# Antibody variants against a NifU C-terminal domain protein

The target is a eukaryotic protein containing a NifU C-terminal domain, a fold associated with iron-sulfur cluster assembly.

Target sequence: MFALQDDSETVAMIKELLETRIRPTVQEDGGDIEYRGFDEETGVVKLKMQGSCSGCPSSSVTLKSGIQNMLMHYVPEVTGVEQELDDEIQQPVNFHC

The binder is an antibody Fv, made of heavy and light variable domains.

Starting sequences: VH: QVQLQESGPGLVKPSETLSLTCTVSGFDISGWDHHWVRQAPGKGLEWLGVIEYDESTTYNTPFTSRLTISVDTSKNQFSLKLSSVTAADTAVYYCAREALGYLKHWGQGTLVTVSS VL: EIVLTQSPDFQSVTPKEKVTITCRASQSVDSMLHWYQQKPDQSPKLLIKHISSLQSGIPSRFSGSGSGTDFTLTINSLEAEDAATYYCQQSSSLPSTFGQGTKLEIK

Folding the sequences together gives this model.
Amino acid sequence: MFALQDDSETVAMIKELLETRIRPTVQEDGGDIEYRGFDEETGVVKLKMQGSCSGCPSSSVTLKSGIQNMLMHYVPEVTGVEQELDDEIQQPVNFHC
Amino acid sequence: QVQLQESGPGLVKPSETLSLTCTVSGFDISGWDHHWVRQAPGKGLEWLGVIEYDESTTYNTPFTSRLTISVDTSKNQFSLKLSSVTAADTAVYYCAREALGYLKHWGQGTLVTVSS
Amino acid sequence: EIVLTQSPDFQSVTPKEKVTITCRASQSVDSMLHWYQQKPDQSPKLLIKHISSLQSGIPSRFSGSGSGTDFTLTINSLEAEDAATYYCQQSSSLPSTFGQGTKLEIK
């Protein structure tokens, strides 16, 4: 269980799936993810994606879609996933995987 | 590192139950989804079913009355039983590990022949 | 059940040429479309996940594209070791399904 004590049941389930299922899978491919929030009104999970192809448009889009599909399958309150960008970093012009 | 190996009898008589075990090494299977796929000689891949992390199962429509998939976490194994087999069930059987929807690791496959 | 139909069933191709294989789904599979390569007497091997994400260790001559119901696997300069059967798979809904396969041979 990776959830904090004051998380909602939904957030606790999201964090558990991220840490026990999703993050190990992403790490096998050389990347990483970090939970950044859940908007309970919209159902959108915010993630920061790092490593491997985090700056490559096609790789980060397809990985985000896979994570979204899994979360929505197991947590009905989830409607989508968005990647949170670092405020100090604009989209890289030349980030290669 | 991660290895999957199918094992079980290579010959099964018609009307009997085909029973296979997938032994996994280099990876703890608890909490994950596990699939079985088969391939008749000279034919394409046929998805059989999945056992999900909470042990719920979903089977392909033609197999719903004959197929059972189960897990034994203490042995790091998952298993397939297919009852009432006929010659049409002759195939190479693969076990596979799902990651995010895709089947990332596959066993080497085991041929099961259904014959008198 | 979502039916995946691949085209062509078979293709004989000259080395160094570009090869295109299509997979059409009977309904939207969103991004949950994956490609596998299977050589004779071997297990399938994951090539591409989620339409276009290349699996680690797969040569960059392989690429995937598409959306919704129409998907394409491309091999941009065919090599002899690419002779194999290729399958698409959808994991958008259960039961998961495979296309019927596309066999590539070298001329």

The site is helical. One stretch of the target, Thr20 to Asp29, presents the charged Arg21, Glu28 and Asp29. Another, Thr62 to Tyr74, mixes polar residues with the hydrophobic Leu63, Ile67 and Met70.

Binder residues are always marked heavy or light, and all others belong to the target. Numbering is sequential along each chain. Every structure and outcome here is computed, and none comes from an experiment. Each round mutates the reference, meaning the best design so far, which at first is the starting design.

## Round 1: heavy Y102K and light S92H

Heavy Tyr102, in CDR-H3, hydrogen-bonds to Asp29, while light Ser92, in CDR-L3, grazes Asn69. Under these mutations, predicted affinity goes down sharply.

The variant has no reliable pose, so contacts cannot explain the loss. A lysine near Asp29 looks attractive on paper, but opposite charges alone do not guarantee a fit.

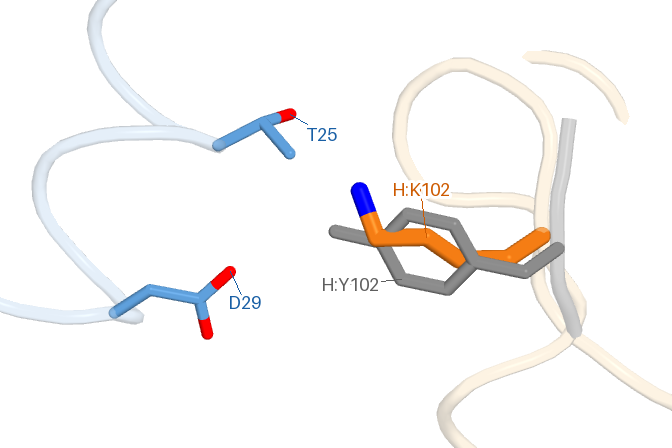
Heavy Y102K laid onto the reference pose, with the old side chain gray, the new one orange, and target Thr25 and Asp29 blue. In every panel, a dashed line is a polar contact in that particular model; only those that persist from model to model count as bonds in the text.

## Round 2: light S31K and light S53A

Light Ser31, in CDR-L1, brushes Ser65 and Gly66, and light Ser53, in CDR-L2, just reaches Thr62. Modelled binding strength for this variant seems higher than for the reference, which it replaces.

Light Lys31 now rests against Ser65, and light Ala53 against Thr62. Elsewhere, heavy Glu52 gains a hydrogen bond to Tyr74, and heavy Leu100 adds contact with Gly66 and Ile67. The pair probably seats the antibody more snugly along this helix.

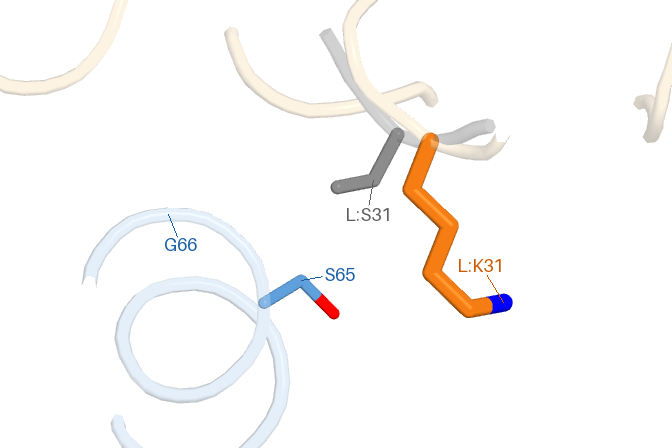
Light S31K beside target Ser65 and Gly66.

## Round 3: heavy K104L and light M32F

Heavy Lys104, in CDR-H3, forms salt bridges with Glu28 and Asp29. Light Met32, in CDR-L1, lies against Ser65 and Asn69. The variant is expected to show much weaker binding than the reference.

No dependable pose emerges. Leucine cannot form salt bridges, and a rigid phenyl ring may fit poorly where flexible methionine lay, but the two effects cannot be separated here.

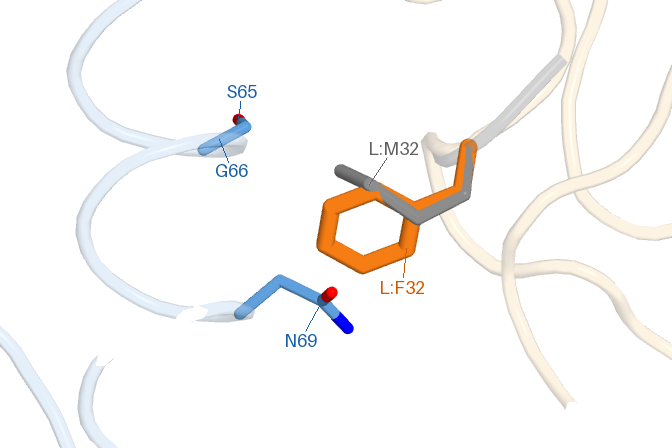
Light M32F laid onto the reference pose, near target Ser65, Gly66 and Asn69.

## Round 4: heavy L100F and light H50L

Heavy Leu100, in CDR-H3, nestles among Thr25, Gly66, Ile67 and Met70. Light His50, in CDR-L2, contacts Thr62 and Gly66 and hydrogen-bonds to the Thr62 backbone. The model says these mutations weaken the interface.

Heavy Phe100 keeps the leucine's partners and adds Ile22, Val26 and Leu63. Light Leu50 adds Leu63 but gives up the hydrogen bond, and heavy Glu52 loses its packing against Tyr74. Touching more residues is not necessarily better: the lost polar contact, or crowding by the ring, may outweigh the gain.

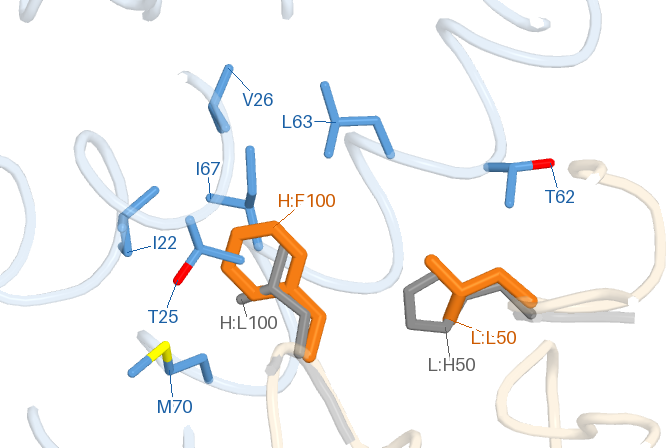
Heavy L100F and light H50L among target Ile22, Thr25, Val26, Thr62, Leu63, Ile67 and Met70.

## Round 5: heavy Y53T and light Q55D

Heavy Tyr53, in CDR-H2, leans on Arg21 and Tyr74. Light Gln55, in CDR-L2, has no lasting target contact. Assessed for binding to the target, the variant is predicted to bind far more strongly, and it becomes the reference.

Heavy Thr53 only skims Arg21 and Tyr74, and light Asp55 sits near the like-charged Asp29, so neither looks helpful locally. Around Arg21, however, heavy Glu98 gains a salt bridge, heavy Ala99 a backbone hydrogen bond, and heavy Asp33 close packing. Removing the bulky ring may let the arginine settle against CDR-H3. That would apparently outweigh the lost hydrogen bonds from heavy Gly31 to Arg21 and heavy Glu52 to Tyr74, and the lost bridge from heavy Lys104 to Glu28.

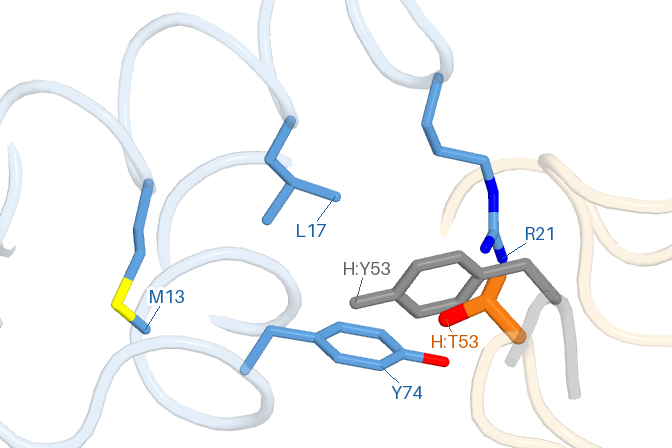
Heavy Y53T with target Met13, Leu17, Arg21 and Tyr74.

## Round 6: light K49E and light H50S

Light Lys49, a framework residue, forms a salt bridge with Asp29, and light His50 covers Gly66. With these mutations, affinity is expected to decrease steeply.

Light Glu49 finds no stable partner, and light Ser50 hardly reaches Gly66. Heavy Leu100 loses Ile67, although heavy Lys104 picks up a bridge to Asp29. Reversing a charge beside an aspartate while shrinking the neighboring side chain plausibly loosens the light chain's hold.

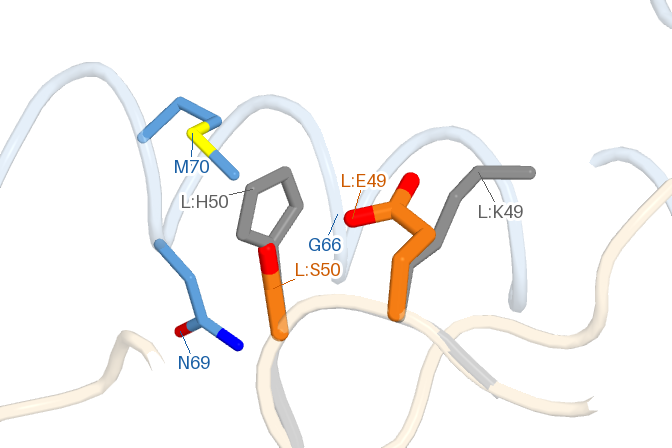
Light H50S and K49E, with the reference binder laid onto the new pose, and target Gly66, Asn69 and Met70.

## Round 7: heavy D28S and light A53S

Heavy Asp28, in CDR-H1, makes no persistent target contact, while light Ala53 sits against Thr62. Under these mutations, computed affinity holds about steady, and the reference is kept.

Heavy Ser28 is likewise unengaged, and light Ser53 hydrogen-bonds to Thr62. Threonine offers both a methyl and a hydroxyl, which may be why either small partner suits it.

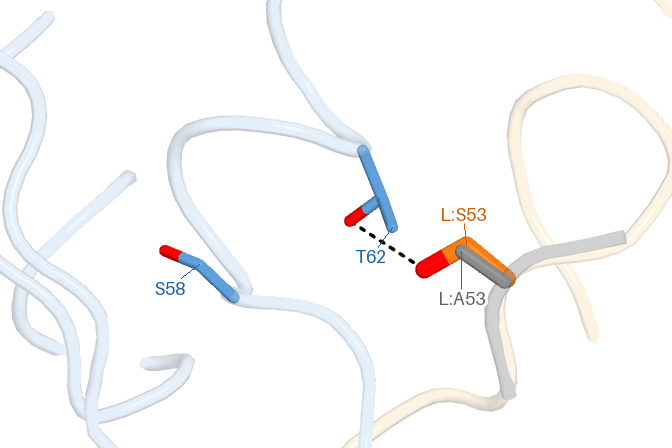
Light A53S near target Ser58 and Thr62.

## Round 8: heavy T53W and light K49Y

Heavy Thr53 lightly touches Arg21 and Tyr74, and light Lys49 pairs with Asp29. The variant is predicted to show far weaker binding than the reference.

Heavy Trp53 reaches over to Glu16, while light Tyr49 makes no lasting contact. Heavy Ala99 loses its backbone hydrogen bond to Arg21, and heavy Leu100 trades Gly66 for Ile22. Bulk near Arg21 and the missing salt bridge are both plausible causes.

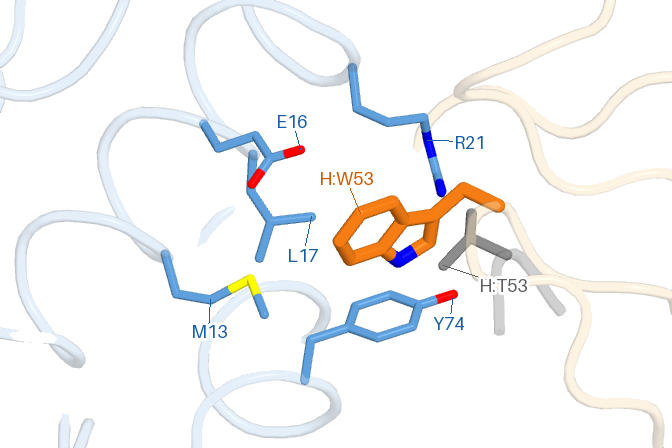
Heavy T53W with target Met13, Glu16, Leu17, Arg21 and Tyr74.

## Round 9: heavy A99Q and heavy Y102Q

In CDR-H3, heavy Ala99 makes a backbone hydrogen bond to Arg21, and heavy Tyr102 now only grazes Thr25 and Asp29. The model says the two glutamines greatly weaken the interface.

The variant cannot be placed with confidence, so any reason is tentative. There may be too little room for a longer side chain at heavy position 99, or the tyrosine may help shape the loop.

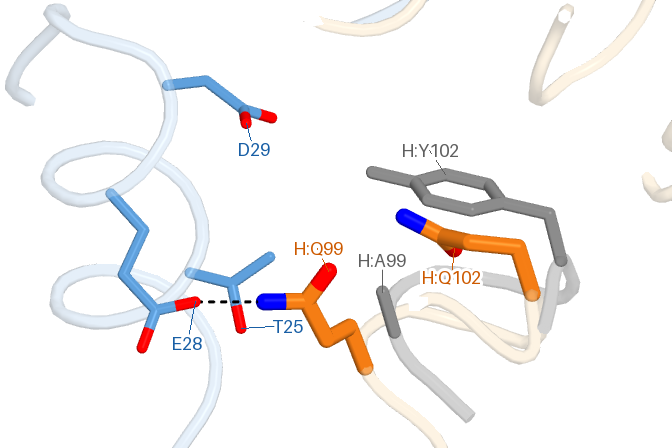
Heavy A99Q and Y102Q with target Thr25, Glu28 and Asp29.

## Round 10: light M32Y and light K49R

Light Met32 contacts Ser65 and Asn69, and light Lys49 bridges to Asp29. When binding to the target is computed, this variant binds much less strongly than the reference.

Light Arg49 preserves the salt bridge, and light Tyr32 keeps Asn69 but loses Ser65. These small changes hardly explain so large a drop. As in round 3, an aromatic ring at light position 32 accompanies the loss, although arginine's shape could also matter.

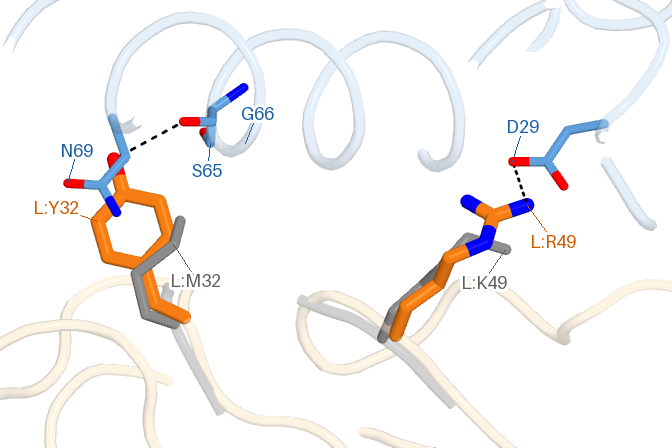
Light M32Y and K49R with target Asp29, Ser65, Gly66 and Asn69.

## Round 11: heavy K104D and light S56K

Heavy Lys104 has only a glancing contact with Glu28 by now, and light Ser56, in CDR-L2, has no regular target partner. With these mutations, affinity is predicted to increase, and the variant becomes the reference.

Light Lys56 lies against Asp29, while heavy Asp104 sits close to the like-charged Glu28. Farther off, heavy Thr53 gains packing and a backbone hydrogen bond with Tyr74, and heavy Glu98 gains a backbone hydrogen bond to Arg21. These gains, with a new positive charge by the acidic patch, may offset any repulsion. The aspartate itself need not be helpful.

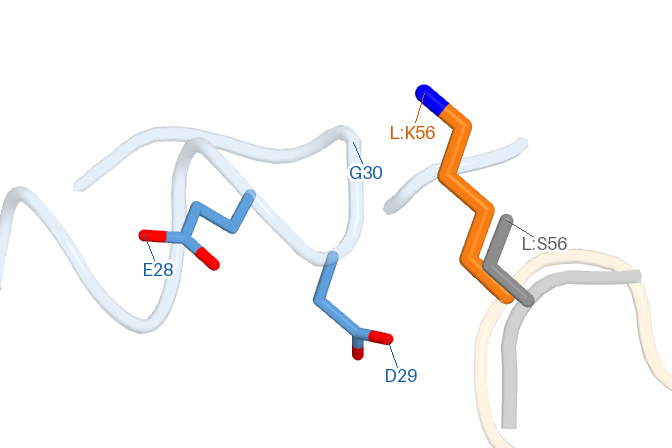
Light S56K beside target Glu28, Asp29 and Gly30.

## Round 12: heavy T53M and heavy A99W

Heavy Thr53 holds Tyr74 through packing and a backbone hydrogen bond. Heavy Ala99 touches Thr25 and makes its backbone bond to Arg21. The variant is expected to show far weaker binding than the reference.

There is no trustworthy pose to inspect. Both mutations enlarge small residues lying close to the target, so crowding is a reasonable guess, consistent with rounds 8 and 9.

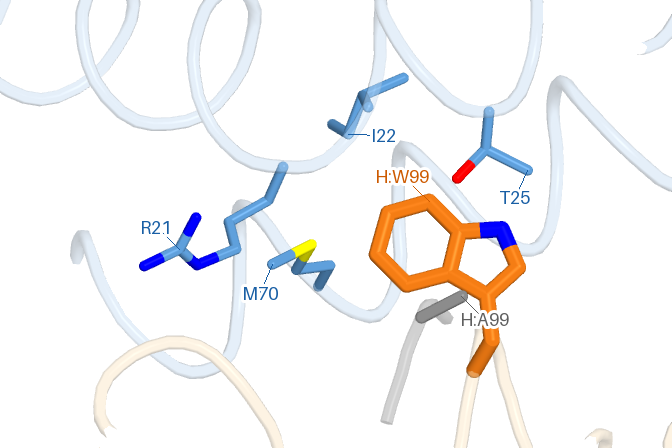
Heavy A99W with target Arg21, Ile22, Thr25 and Met70.

## Round 13: heavy E98R and light H50I

Heavy Glu98, in CDR-H3, engages Arg21 through a salt bridge and a backbone hydrogen bond. Light His50 rests on Gly66. The model says these mutations severely weaken the interface.

Heavy Arg98 hydrogen-bonds to Asn69 but brings positive charge next to Arg21. Light Ile50 shifts to Leu63, and light Met32 picks up Gly66. Heavy Trp32 loses Pro24, and heavy Thr53 lets go of Tyr74. Repulsion between the arginines probably unsettles the heavy chain, though the light mutation may contribute.

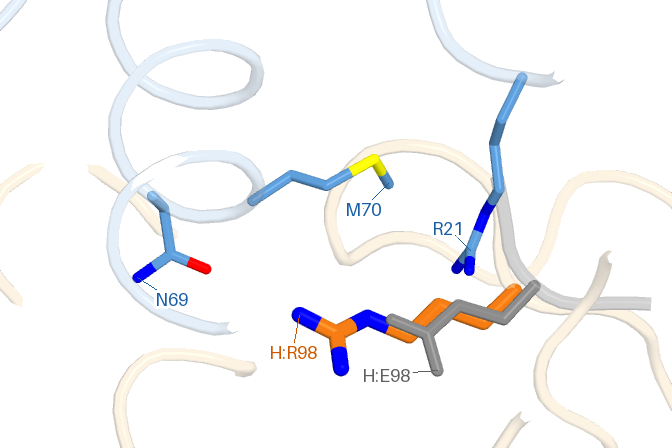
Heavy E98R with target Arg21, Asn69 and Met70.

## Round 14: heavy G31L and heavy E98D

Heavy Gly31, in CDR-H1, just brushes Arg21, which heavy Glu98 holds by its salt bridge and backbone bond. In the modelled comparison, the variant binds the target less strongly than the reference.

Heavy Leu31 meets Thr20, and heavy Asp98 retains both interactions with Arg21. Yet heavy Thr53 loses its hold on Tyr74, and heavy Ala99 loses Thr25. The shorter acid or the added leucine may shift the surrounding loops.

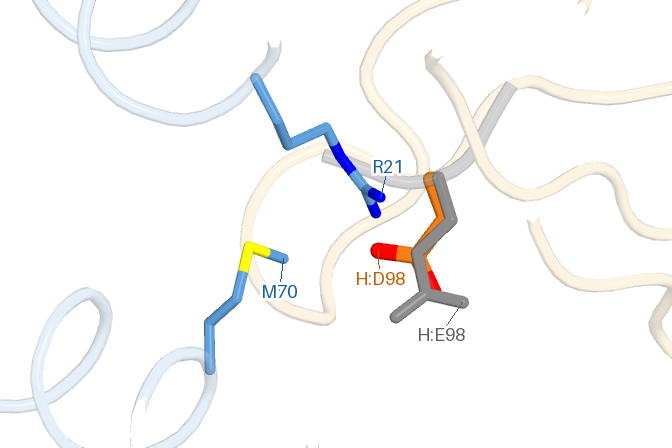
Heavy E98D beside target Arg21 and Met70.

## Round 15: heavy A99W and heavy G101I

Heavy Ala99 contacts Arg21 and Thr25, and heavy Gly101, also in CDR-H3, skims Met70. With these mutations, computed affinity decreases greatly.

No convincing pose is found. Large side chains on either side of heavy Leu100 may clash with the target or distort the loop, especially as isoleucine allows fewer backbone shapes than glycine.

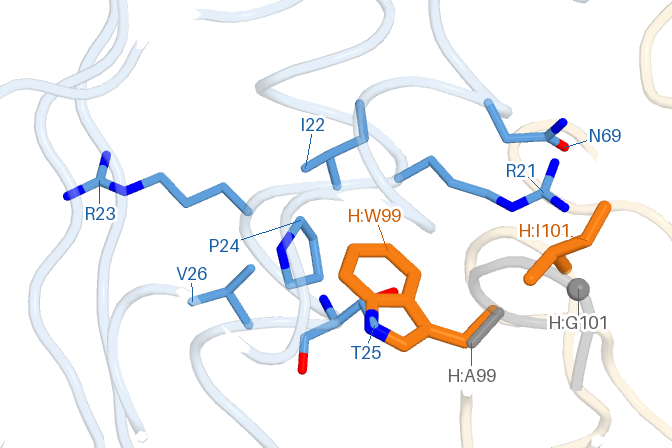
Heavy A99W and G101I laid onto the reference pose, with target Arg21 through Val26 and Asn69.

## The final design

The best design overall is the round 11 variant, predicted to bind far more strongly than the start and modelled with a confident interface. It carries heavy Y53T and K104D with light S31K, S53A, Q55D and S56K.

Final sequences: VH: QVQLQESGPGLVKPSETLSLTCTVSGFDISGWDHHWVRQAPGKGLEWLGVIETDESTTYNTPFTSRLTISVDTSKNQFSLKLSSVTAADTAVYYCAREALGYLDHWGQGTLVTVSS VL: EIVLTQSPDFQSVTPKEKVTITCRASQSVDKMLHWYQQKPDQSPKLLIKHISALDKGIPSRFSGSGSGTDFTLTINSLEAEDAATYYCQQSSSLPSTFGQGTKLEIK

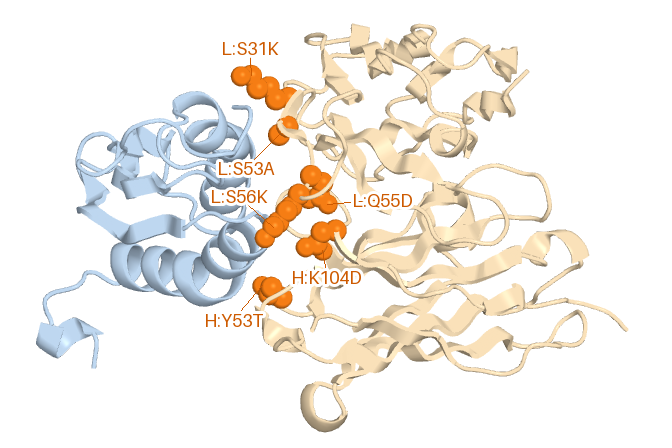
The final complex, with the target pale blue, the binder pale orange, and side chains that differ from the start as orange spheres.

## What this target wants from a binder

Since the mutations come in pairs, preferences at single positions are inferences. Around Arg21, the predictions favor acids and compact neighbors. Heavy Asp33 and heavy Glu98 supply salt bridges, heavy Trp32 provides aromatic packing, and the small heavy Ala99 adds a backbone hydrogen bond. Nearby, heavy Thr53 fits against Tyr74, and heavy Glu52 hydrogen-bonds to His73.

At the hydrophobic center, they favor heavy Leu100, flanked by small residues and reaching Thr25, Leu63, Gly66, Ile67 and Met70. From Ser65 to Asn69, they favor the flexible light Lys31 and light Met32, with light His50 over Gly66. Light position 53 appears to accept alanine or serine.

At the acidic patch, they favor mostly positive partners: light Lys49 and light Lys56 by Asp29, and heavy Arg97 by Glu28, supported by a hydrogen bond from heavy His105. A positive charge at heavy position 104 appears dispensable.

The predictions disfavor variants with bulk at heavy positions 53 and 99 to 101, aromatic rings at light position 32, positive charge facing Arg21, or replacements for heavy Tyr102, light Lys49 or light His50. Across the series, they reward a close overall fit more than the extra reach of a large side chain.